Designing a nanobody against isoleucyl-tRNA synthetase

The target was isoleucyl-tRNA synthetase, possibly a single domain of it: MSVVYVLERYAEDHNSIVAIFKYAPDVEDILNVTHLTDIDKIKDLIRNDNAHIGDSLWSLTEWTLW

The starting nanobody, numbered sequentially rather than by an antibody scheme, was: EVQLVESGGGVVQPGGSLRLSCAASGFTISDYSMYWYRQAAGIERELIAAILIGGNEAYVDSVKGRFTISRDNSENTMYLQMNSLRAEDTGLYYCARRGQEVLDGLIVRPSPYSWGQGTLVTVSS

Backbone model:
Amino acid sequence: MSVVYVLERYAEDHNSIVAIFKYAPDVEDILNVTHLTDIDKIKDLIRNDNAHIGDSLWSLTEWTLW
Amino acid sequence: EVQLVESGGGVVQPGGSLRLSCAASGFTISDYSMYWYRQAAGIERELIAAILIGGNEAYVDSVKGRFTISRDNSENTMYLQMNSLRAEDTGLYYCARRGQEVLDGLIVRPSPYSWGQGTLVTVSS
């Protein structure tokens, strides 16, 4: 039984899983797997589990894998 | 052995400029995302700028438009150009690199950071 953290992007015409982490990602982790350029918005994403950044809603959710 | 050496700090008046350098050895700087942090007295070290493998730059709002991160791959050196300096920019500035380990399509752990002693920037009023 394990936990993963799933980073998703919800754009107007498609949704995607951007990355999956075996640990809770920090700002640097998110920067490495995205093209996001606003560090403060990434901090908001991590703090609140979601944030609107640019034209997309981003979410970071914890999943239990069996 | 991975080493990062920061330099270029000093004392500057408000509104002034400085260019910090981060000389890297033991790895090729273009193969990693690279970061600048700053630490003011009594405050935890904060990430302020990043330059990613693909060349994208990221900043905190407090420095956006005033600071520019860059790197020179031929010199294996990263830079931070700091313009329009303010008193609140005073602090110890560090560079760092970071990678990630991937196993079975998962990002399983970050690489350790390497830090130097930092370079001190003092903006005197």

Nothing here was measured at the bench; the structures and the effects on binding were all computed.

1. The first design made the substitution Arg98→Asn in the binder's CDR3, and predicted affinity fell sharply. Arginine had formed salt bridges with the target's Asp26 and Asp29 and rested against Glu28. Asparagine instead hydrogen-bonded to target Asn32, and binder Tyr113 lost its hydrogen bond to Glu28. A short, neutral amide was probably a poor exchange for a long, positive side chain facing this acidic patch. The starting sequence remained the baseline.

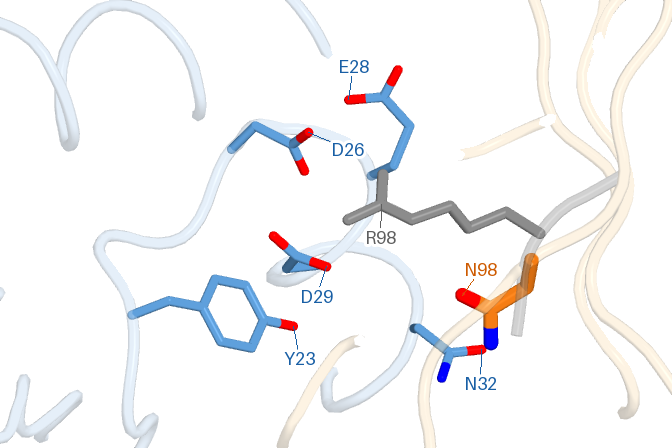
Arg98→Asn, with the old side chain in gray, the new one in orange, and target residues including Asp26, Glu28, Asp29 and Asn32 in blue. The close-ups each come from a single predicted structure, whose polar contacts are dashed; the text counts only contacts that most of the models share.

2. Tyr35→Pro, in CDR1, ranked far worse than the baseline. The tyrosine had lain against the target's Glu28 and hydrogen-bonded to its Asn32. Proline still touched Glu28 but had no hydroxyl to offer Asn32, and binder Leu47 lost contact with Glu28. The missing hydrogen bond likely mattered, and proline may also have strained the backbone.

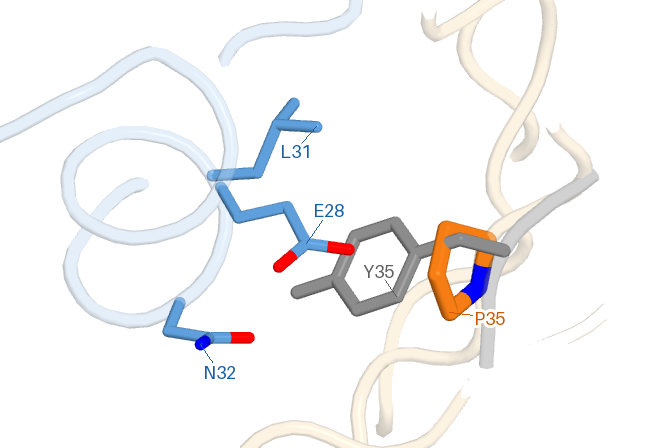
Tyr35→Pro beside target residues Glu28, Leu31 and Asn32.

3. In CDR2, Ala58→Phe was predicted to impair binding severely. The alanine's methyl group had nestled among the target's Leu31, Thr37 and Ile39. The phenylalanine design could not be placed reliably on the target, so its contacts were unknown. A hydrophobic ring might seem suited to such neighbors, but there was probably no room for it.

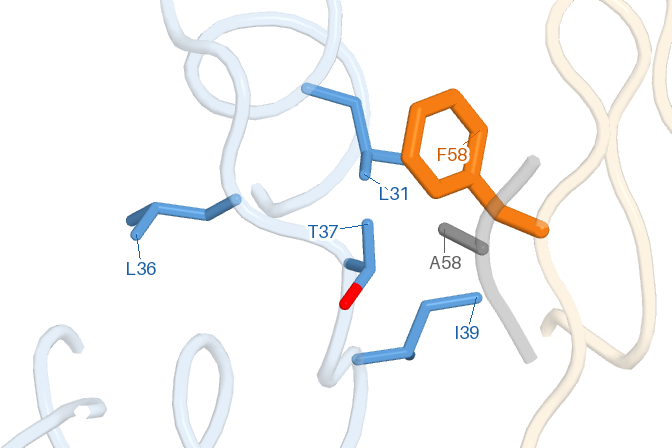
Ala58→Phe with the target's Leu31, Leu36, Thr37 and Ile39.

4. With Tyr35→Thr in CDR1, the nanobody was predicted to bind much more weakly. Threonine only grazed target Glu28, and the hydrogen bond to Asn32 disappeared. Both side chains carry a hydroxyl, so the result suggested that tyrosine's ring was needed to span the gap and deliver that group to the target.

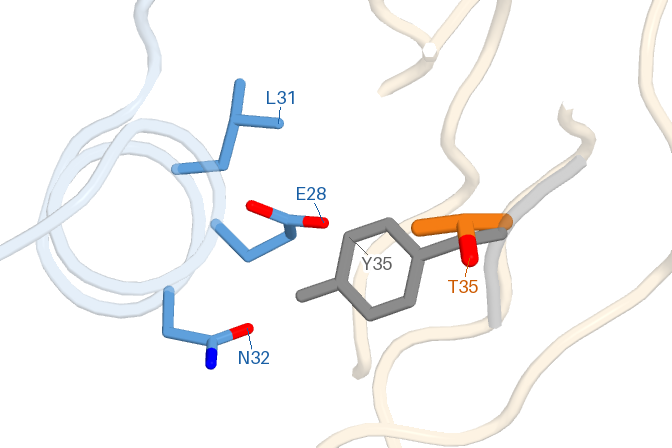
Tyr35→Thr, shown with Glu28, Leu31 and Asn32 of the target.

5. The next design carried Pro110→Arg in CDR3, and it ranked better. Proline had simply leaned on the target's Tyr23. Arginine kept that contact, added a hydrogen bond to the backbone of Ala24, and formed salt bridges with Asp26 and Asp29. These aspartates were already partners of binder Arg98, so the acidic patch apparently had room for another positive group. This design became the baseline.

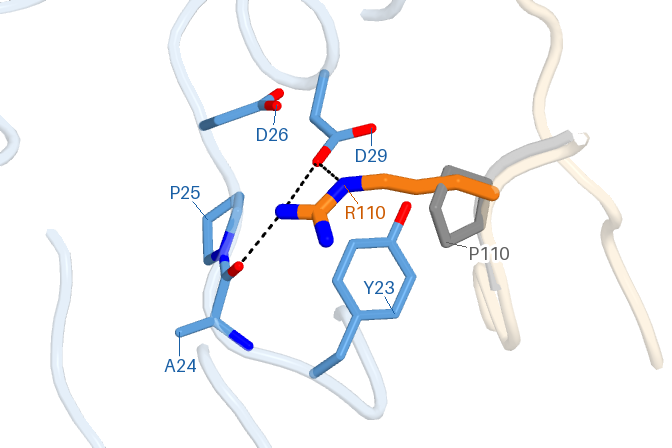
Pro110→Arg beside target residues Tyr23, Ala24, Asp26 and Asp29.

6. Arg110→Asn changed the same CDR3 position, and the predicted effect was negative. Asparagine made only glancing contact with target Asp26 and Asp29, giving up the salt bridges, the Ala24 hydrogen bond and the contact with Tyr23. Binder Arg98 gained a salt bridge to target Glu28, but this seemingly could not offset the lost reach and charge. Arg110 stayed.

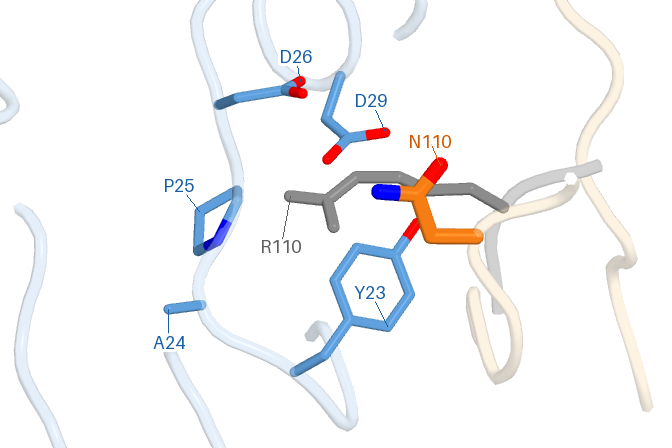
Arg110→Asn with the target's Tyr23, Ala24, Asp26 and Asp29.

7. Back in CDR2, Ala58→Thr ranked far worse than the baseline. No dependable model of the complex emerged to show what became of alanine's contacts with target Leu31, Thr37 and Ile39. Threonine is much smaller than phenylalanine but branches close to the backbone, and even that much added bulk appeared to be too much.

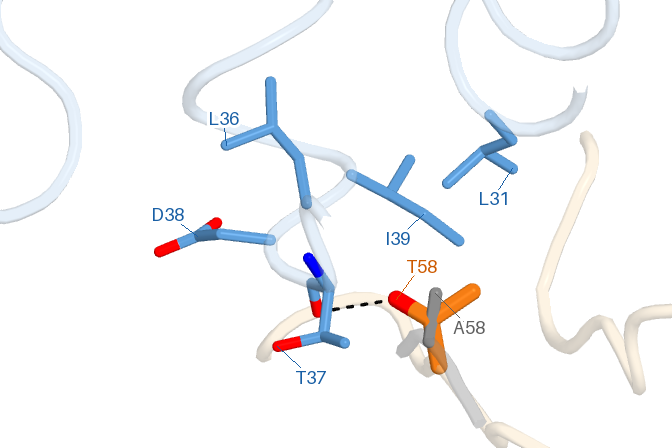
Ala58→Thr with target Leu31 and the stretch from Leu36 to Ile39.

8. Predicted affinity fell with Arg98→Lys in CDR3. Lysine preserved the salt bridges to target Asp26 and Asp29 and lay against Glu28. Nearby, binder Tyr113 gained a hydrogen bond to Asp26, while binder Gln100 stopped resting on target Asn32. Keeping the charge may explain why the penalty was smaller than with asparagine. The contacts did not clearly explain the remaining loss, though arginine's broad, flat guanidinium group may have fitted better.

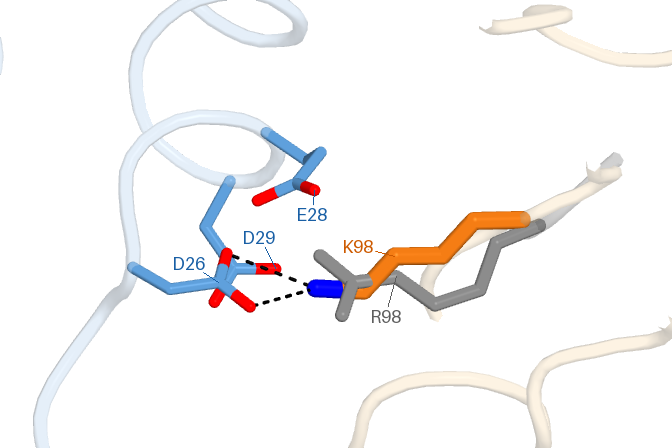
Arg98→Lys beside the target's Asp26, Glu28 and Asp29.

9. The CDR3 substitution Arg110→Ser was predicted to impair binding. Serine hydrogen-bonded to the target's Tyr23 and Asp29, and binder Arg98 again picked up a salt bridge to Glu28. However, position 110 no longer paired by charge with the aspartates or bonded to the Ala24 backbone. Small, neutral polar contacts seemed to be worth less here than arginine's network.

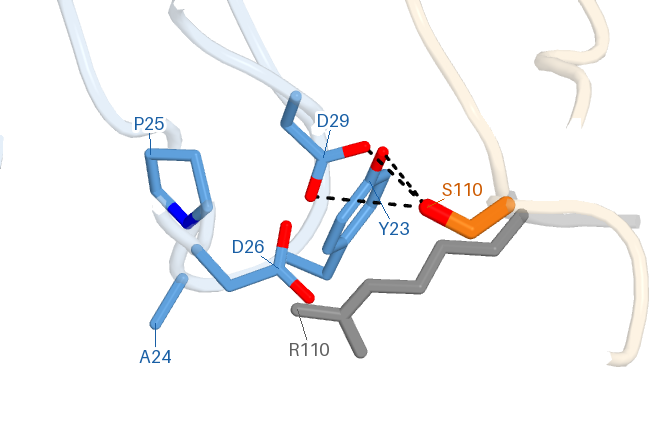
Arg110→Ser, shown with Tyr23, Ala24, Asp26 and Asp29 of the target.

10. Arg110→Glu reversed the charge at that position, and the design was predicted to bind more weakly. Glutamate kept none of arginine's contacts and found no lasting partner, while binder Gln100 lost its hydrogen bond to target Asp29. Repulsion from Asp26 and Asp29 plausibly held the carboxylate away from the surface.

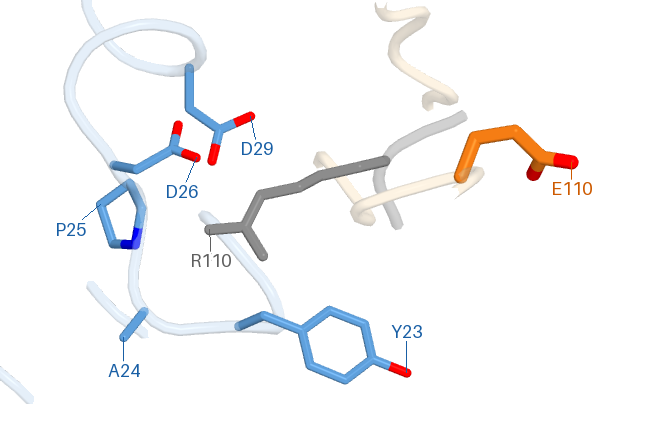
Arg110→Glu with target residues Tyr23, Ala24, Asp26 and Asp29.

11. Arg110→Lys kept the charge at this CDR3 site, and it ranked worse than the baseline. Lysine still lay against target Tyr23 and formed a salt bridge with Asp26, but it missed Asp29 and the Ala24 backbone. Binder Gln100 also lost its close contact with target Asn32. Charge alone therefore seemed insufficient: a guanidinium group can bridge spread-out acceptors more readily than lysine's compact amine.

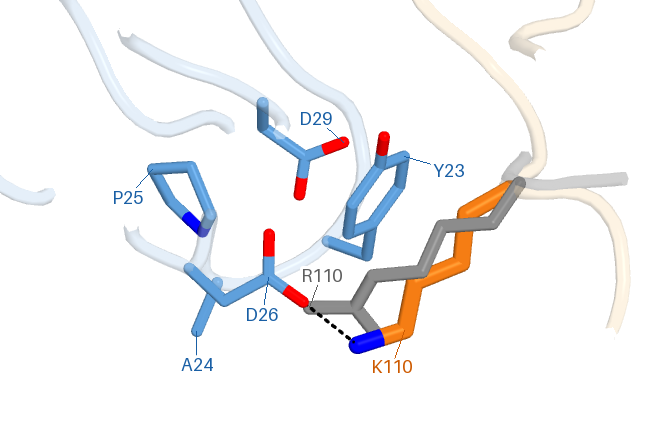
Arg110→Lys beside the target's Tyr23, Ala24, Asp26 and Asp29.

12. For Ala58→Glu in CDR2, the predicted effect was strongly negative. The binding geometry was too uncertain for new contacts to be read. Glutamate would have put a longer, charged side chain where a methyl group had met target Leu31, Thr37 and Ile39. The target's nearby Asp38 might have added repulsion, but greater size was what this substitution shared with phenylalanine and threonine.

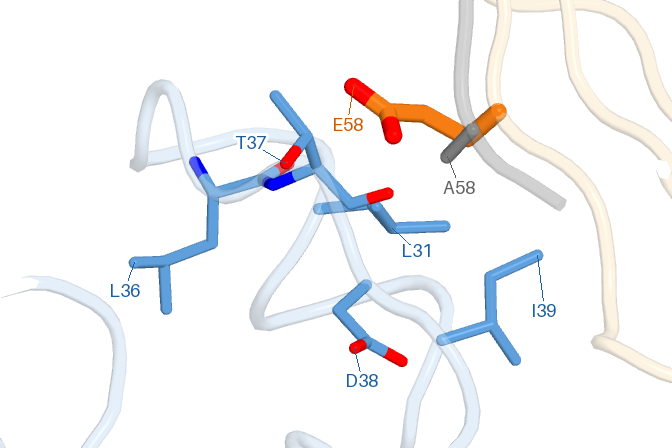
Ala58→Glu with target residues Leu31, Thr37, Asp38 and Ile39.

13. With Arg110→Asp in CDR3, predicted affinity fell. Aspartate held no consistent contact with the target, as might be expected of a short acid near Asp26 and Asp29. Contacts shifted along the loop: binder Leu106 met target Val4, binder Ile107 traded target Tyr23 for Val33, and binder Arg109 settled against Tyr23. These gains apparently did not replace what Arg110 had supplied.

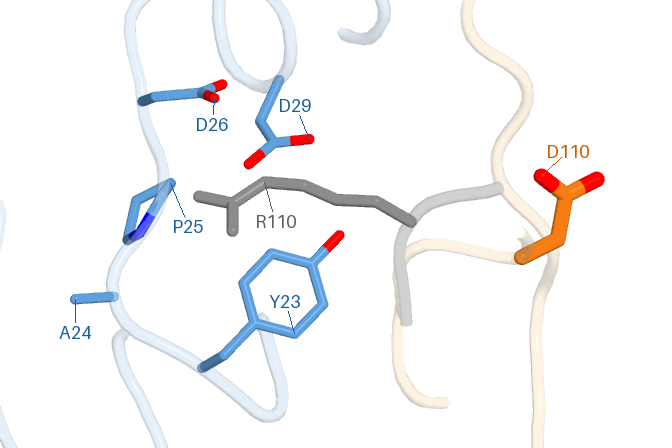
Arg110→Asp, shown with the target's Tyr23, Ala24, Asp26 and Asp29.

14. Ala50→Val, in CDR2, was predicted to impair binding greatly. Alanine had only brushed the target's Leu31, and valine made fuller contact with it. Yet binder Ala58 lost contact with Leu31, binder Leu47 lost target Val27, and the backbone hydrogen bond between binder Tyr59 and target Thr37 disappeared. The larger side chain probably acted as a wedge, gaining a local contact while pushing the surrounding surfaces apart.

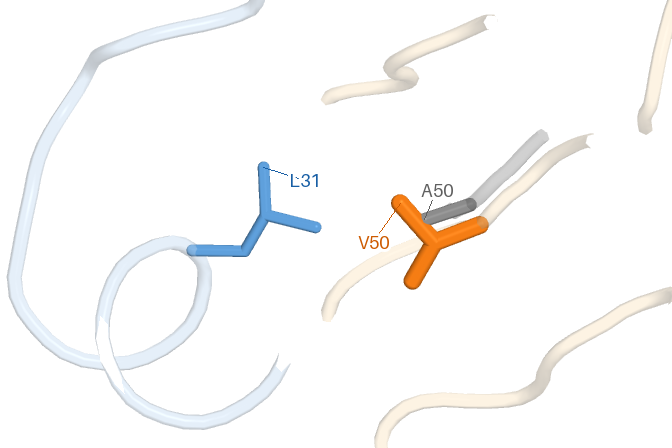
Ala50→Val beside the target's Leu31.

15. The design with Ala58→Tyr in CDR2 ranked far worse. As with the other replacements at this position, no trustworthy binding arrangement was found. Aromatic, small polar and acidic side chains had now all fared badly, which pointed to limited space against target Leu31, Thr37 and Ile39. Extra bulk might also have disturbed the backbone hydrogen bonds of the adjacent binder residue, Tyr59.

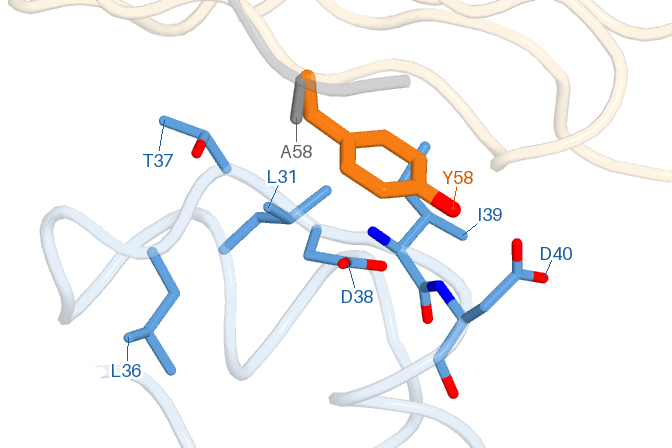
Ala58→Tyr, with the variant laid onto the earlier design's pose, beside target Leu31 and Leu36 through Asp40.

16. Predicted affinity fell steeply with Ala50→Pro in CDR2. Alanine's contact with target Leu31 had been marginal, and the proline design could not be positioned with any certainty, so contacts offered no explanation. Proline removes a backbone NH and may have distorted the strand. Like valine, it also added bulk where space seemed scarce.

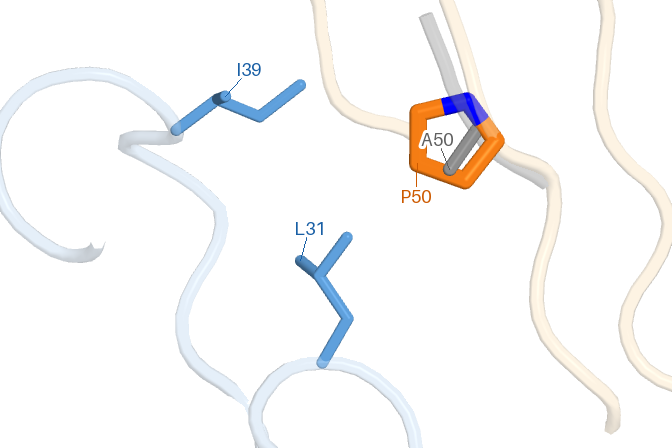
Ala50→Pro with target residues Leu31 and Ile39.

17. Gln100→Pro, in CDR3, gave a nanobody predicted to bind more weakly. Glutamine had hydrogen-bonded to both the side chain and the backbone of target Asp29 while resting against Asn32. Proline made no persistent contact, and binder Leu106 lost touch with target Lys22. The binder's Arg98 and Tyr113 gained contacts on the acidic patch, but these apparently did not make up for the missing amide.

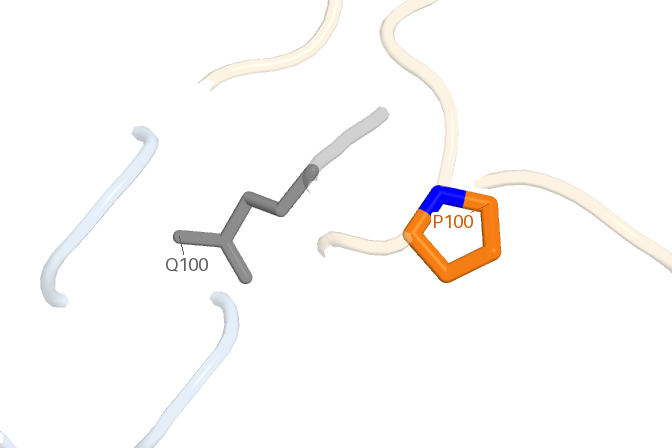
Gln100→Pro, with the old binder laid onto the new pose and no target residue close enough to be drawn.

18. In CDR1, Tyr35→Leu had a strongly negative predicted effect. Leucine maintained contact with target Glu28 but could not hydrogen-bond to Asn32. The binder's Leu47 and Ala58 also lost their respective contacts with target Val27 and Leu31. Proline, threonine and leucine had all forfeited the Asn32 bond, suggesting that this site needed tyrosine's combination of a long, flat body and a polar tip.

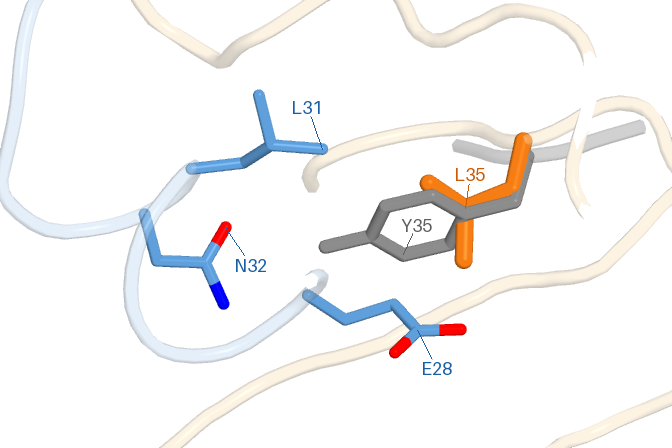
Tyr35→Leu beside the target's Glu28, Leu31 and Asn32.

19. Leu52→Ile, in CDR2, was predicted to improve binding. Both isomers lay against the target's Leu31, so the contacts did not explain the gain. Isoleucine branches nearer the backbone, which may have suited the local conformation or presented a better-fitting hydrophobic surface without adding volume. The substitution was carried forward alongside Arg110.

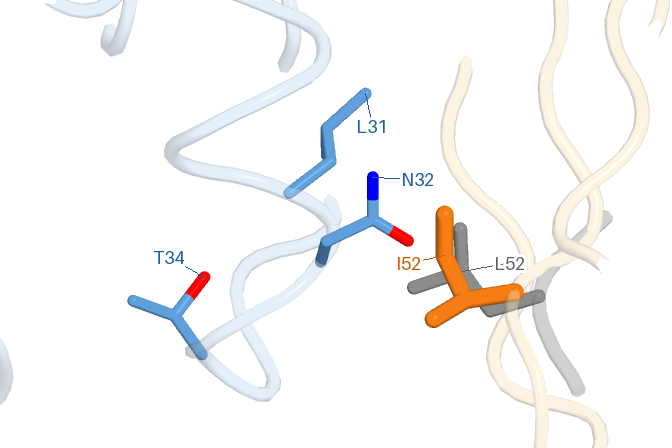
Leu52→Ile with target residues Leu31, Asn32 and Thr34.

The best design overall combined Pro110→Arg and Leu52→Ile. It ranked far better than the starting nanobody, and its interface was modelled with confidence.

Its sequence was: EVQLVESGGGVVQPGGSLRLSCAASGFTISDYSMYWYRQAAGIERELIAAIIIGGNEAYVDSVKGRFTISRDNSENTMYLQMNSLRAEDTGLYYCARRGQEVLDGLIVRRSPYSWGQGTLVTVSS

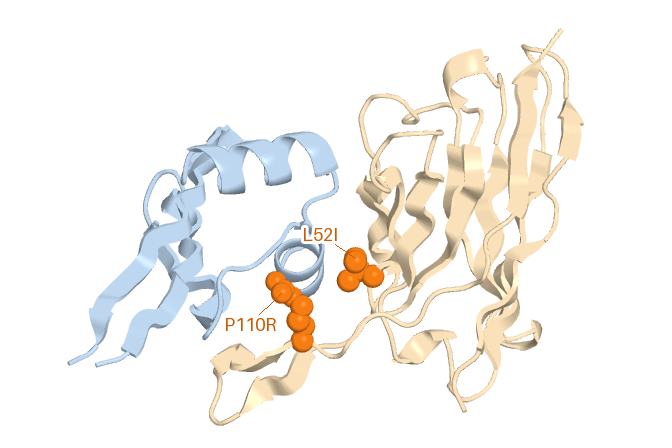
The whole final complex, with the target in pale blue, the binder in pale orange, and the side chains from Leu52→Ile and Pro110→Arg as orange spheres.

For the target's acidic patch, the predictions favored arginine at binder positions 98 and 110, each paired with Asp26 and Asp29. Lysine fell short at both. They also favored binder Tyr35, reaching past target Glu28 to Asn32, and binder Gln100, hydrogen-bonded to Asp29, although glutamine was compared only with proline. Around target Leu31 and Ile39, they favored a close hydrophobic fit, with isoleucine at binder position 52 and alanine at 50 and 58.

Other parts of the modelled interface were never varied, so their preferences remained untested. Binder Tyr59 paired backbone to backbone with target Thr37 and Ile39, as did binder Ile107 with target Ile20 and Lys22. The binder's Tyr37 and Tyr113 hydrogen-bonded to Glu28, while its Leu47, Val60, Leu106 and Val108 supplied nonpolar contacts.

Overall, the predictions favored long, hydrogen-bonding side chains toward the target's acidic and polar residues, and very small ones where the two proteins seemed to sit closest. They weighed against short or acidic residues at 110, loss of charge at 98, removal of the tyrosine at 35, proline at 100, and added bulk at 50 or 58.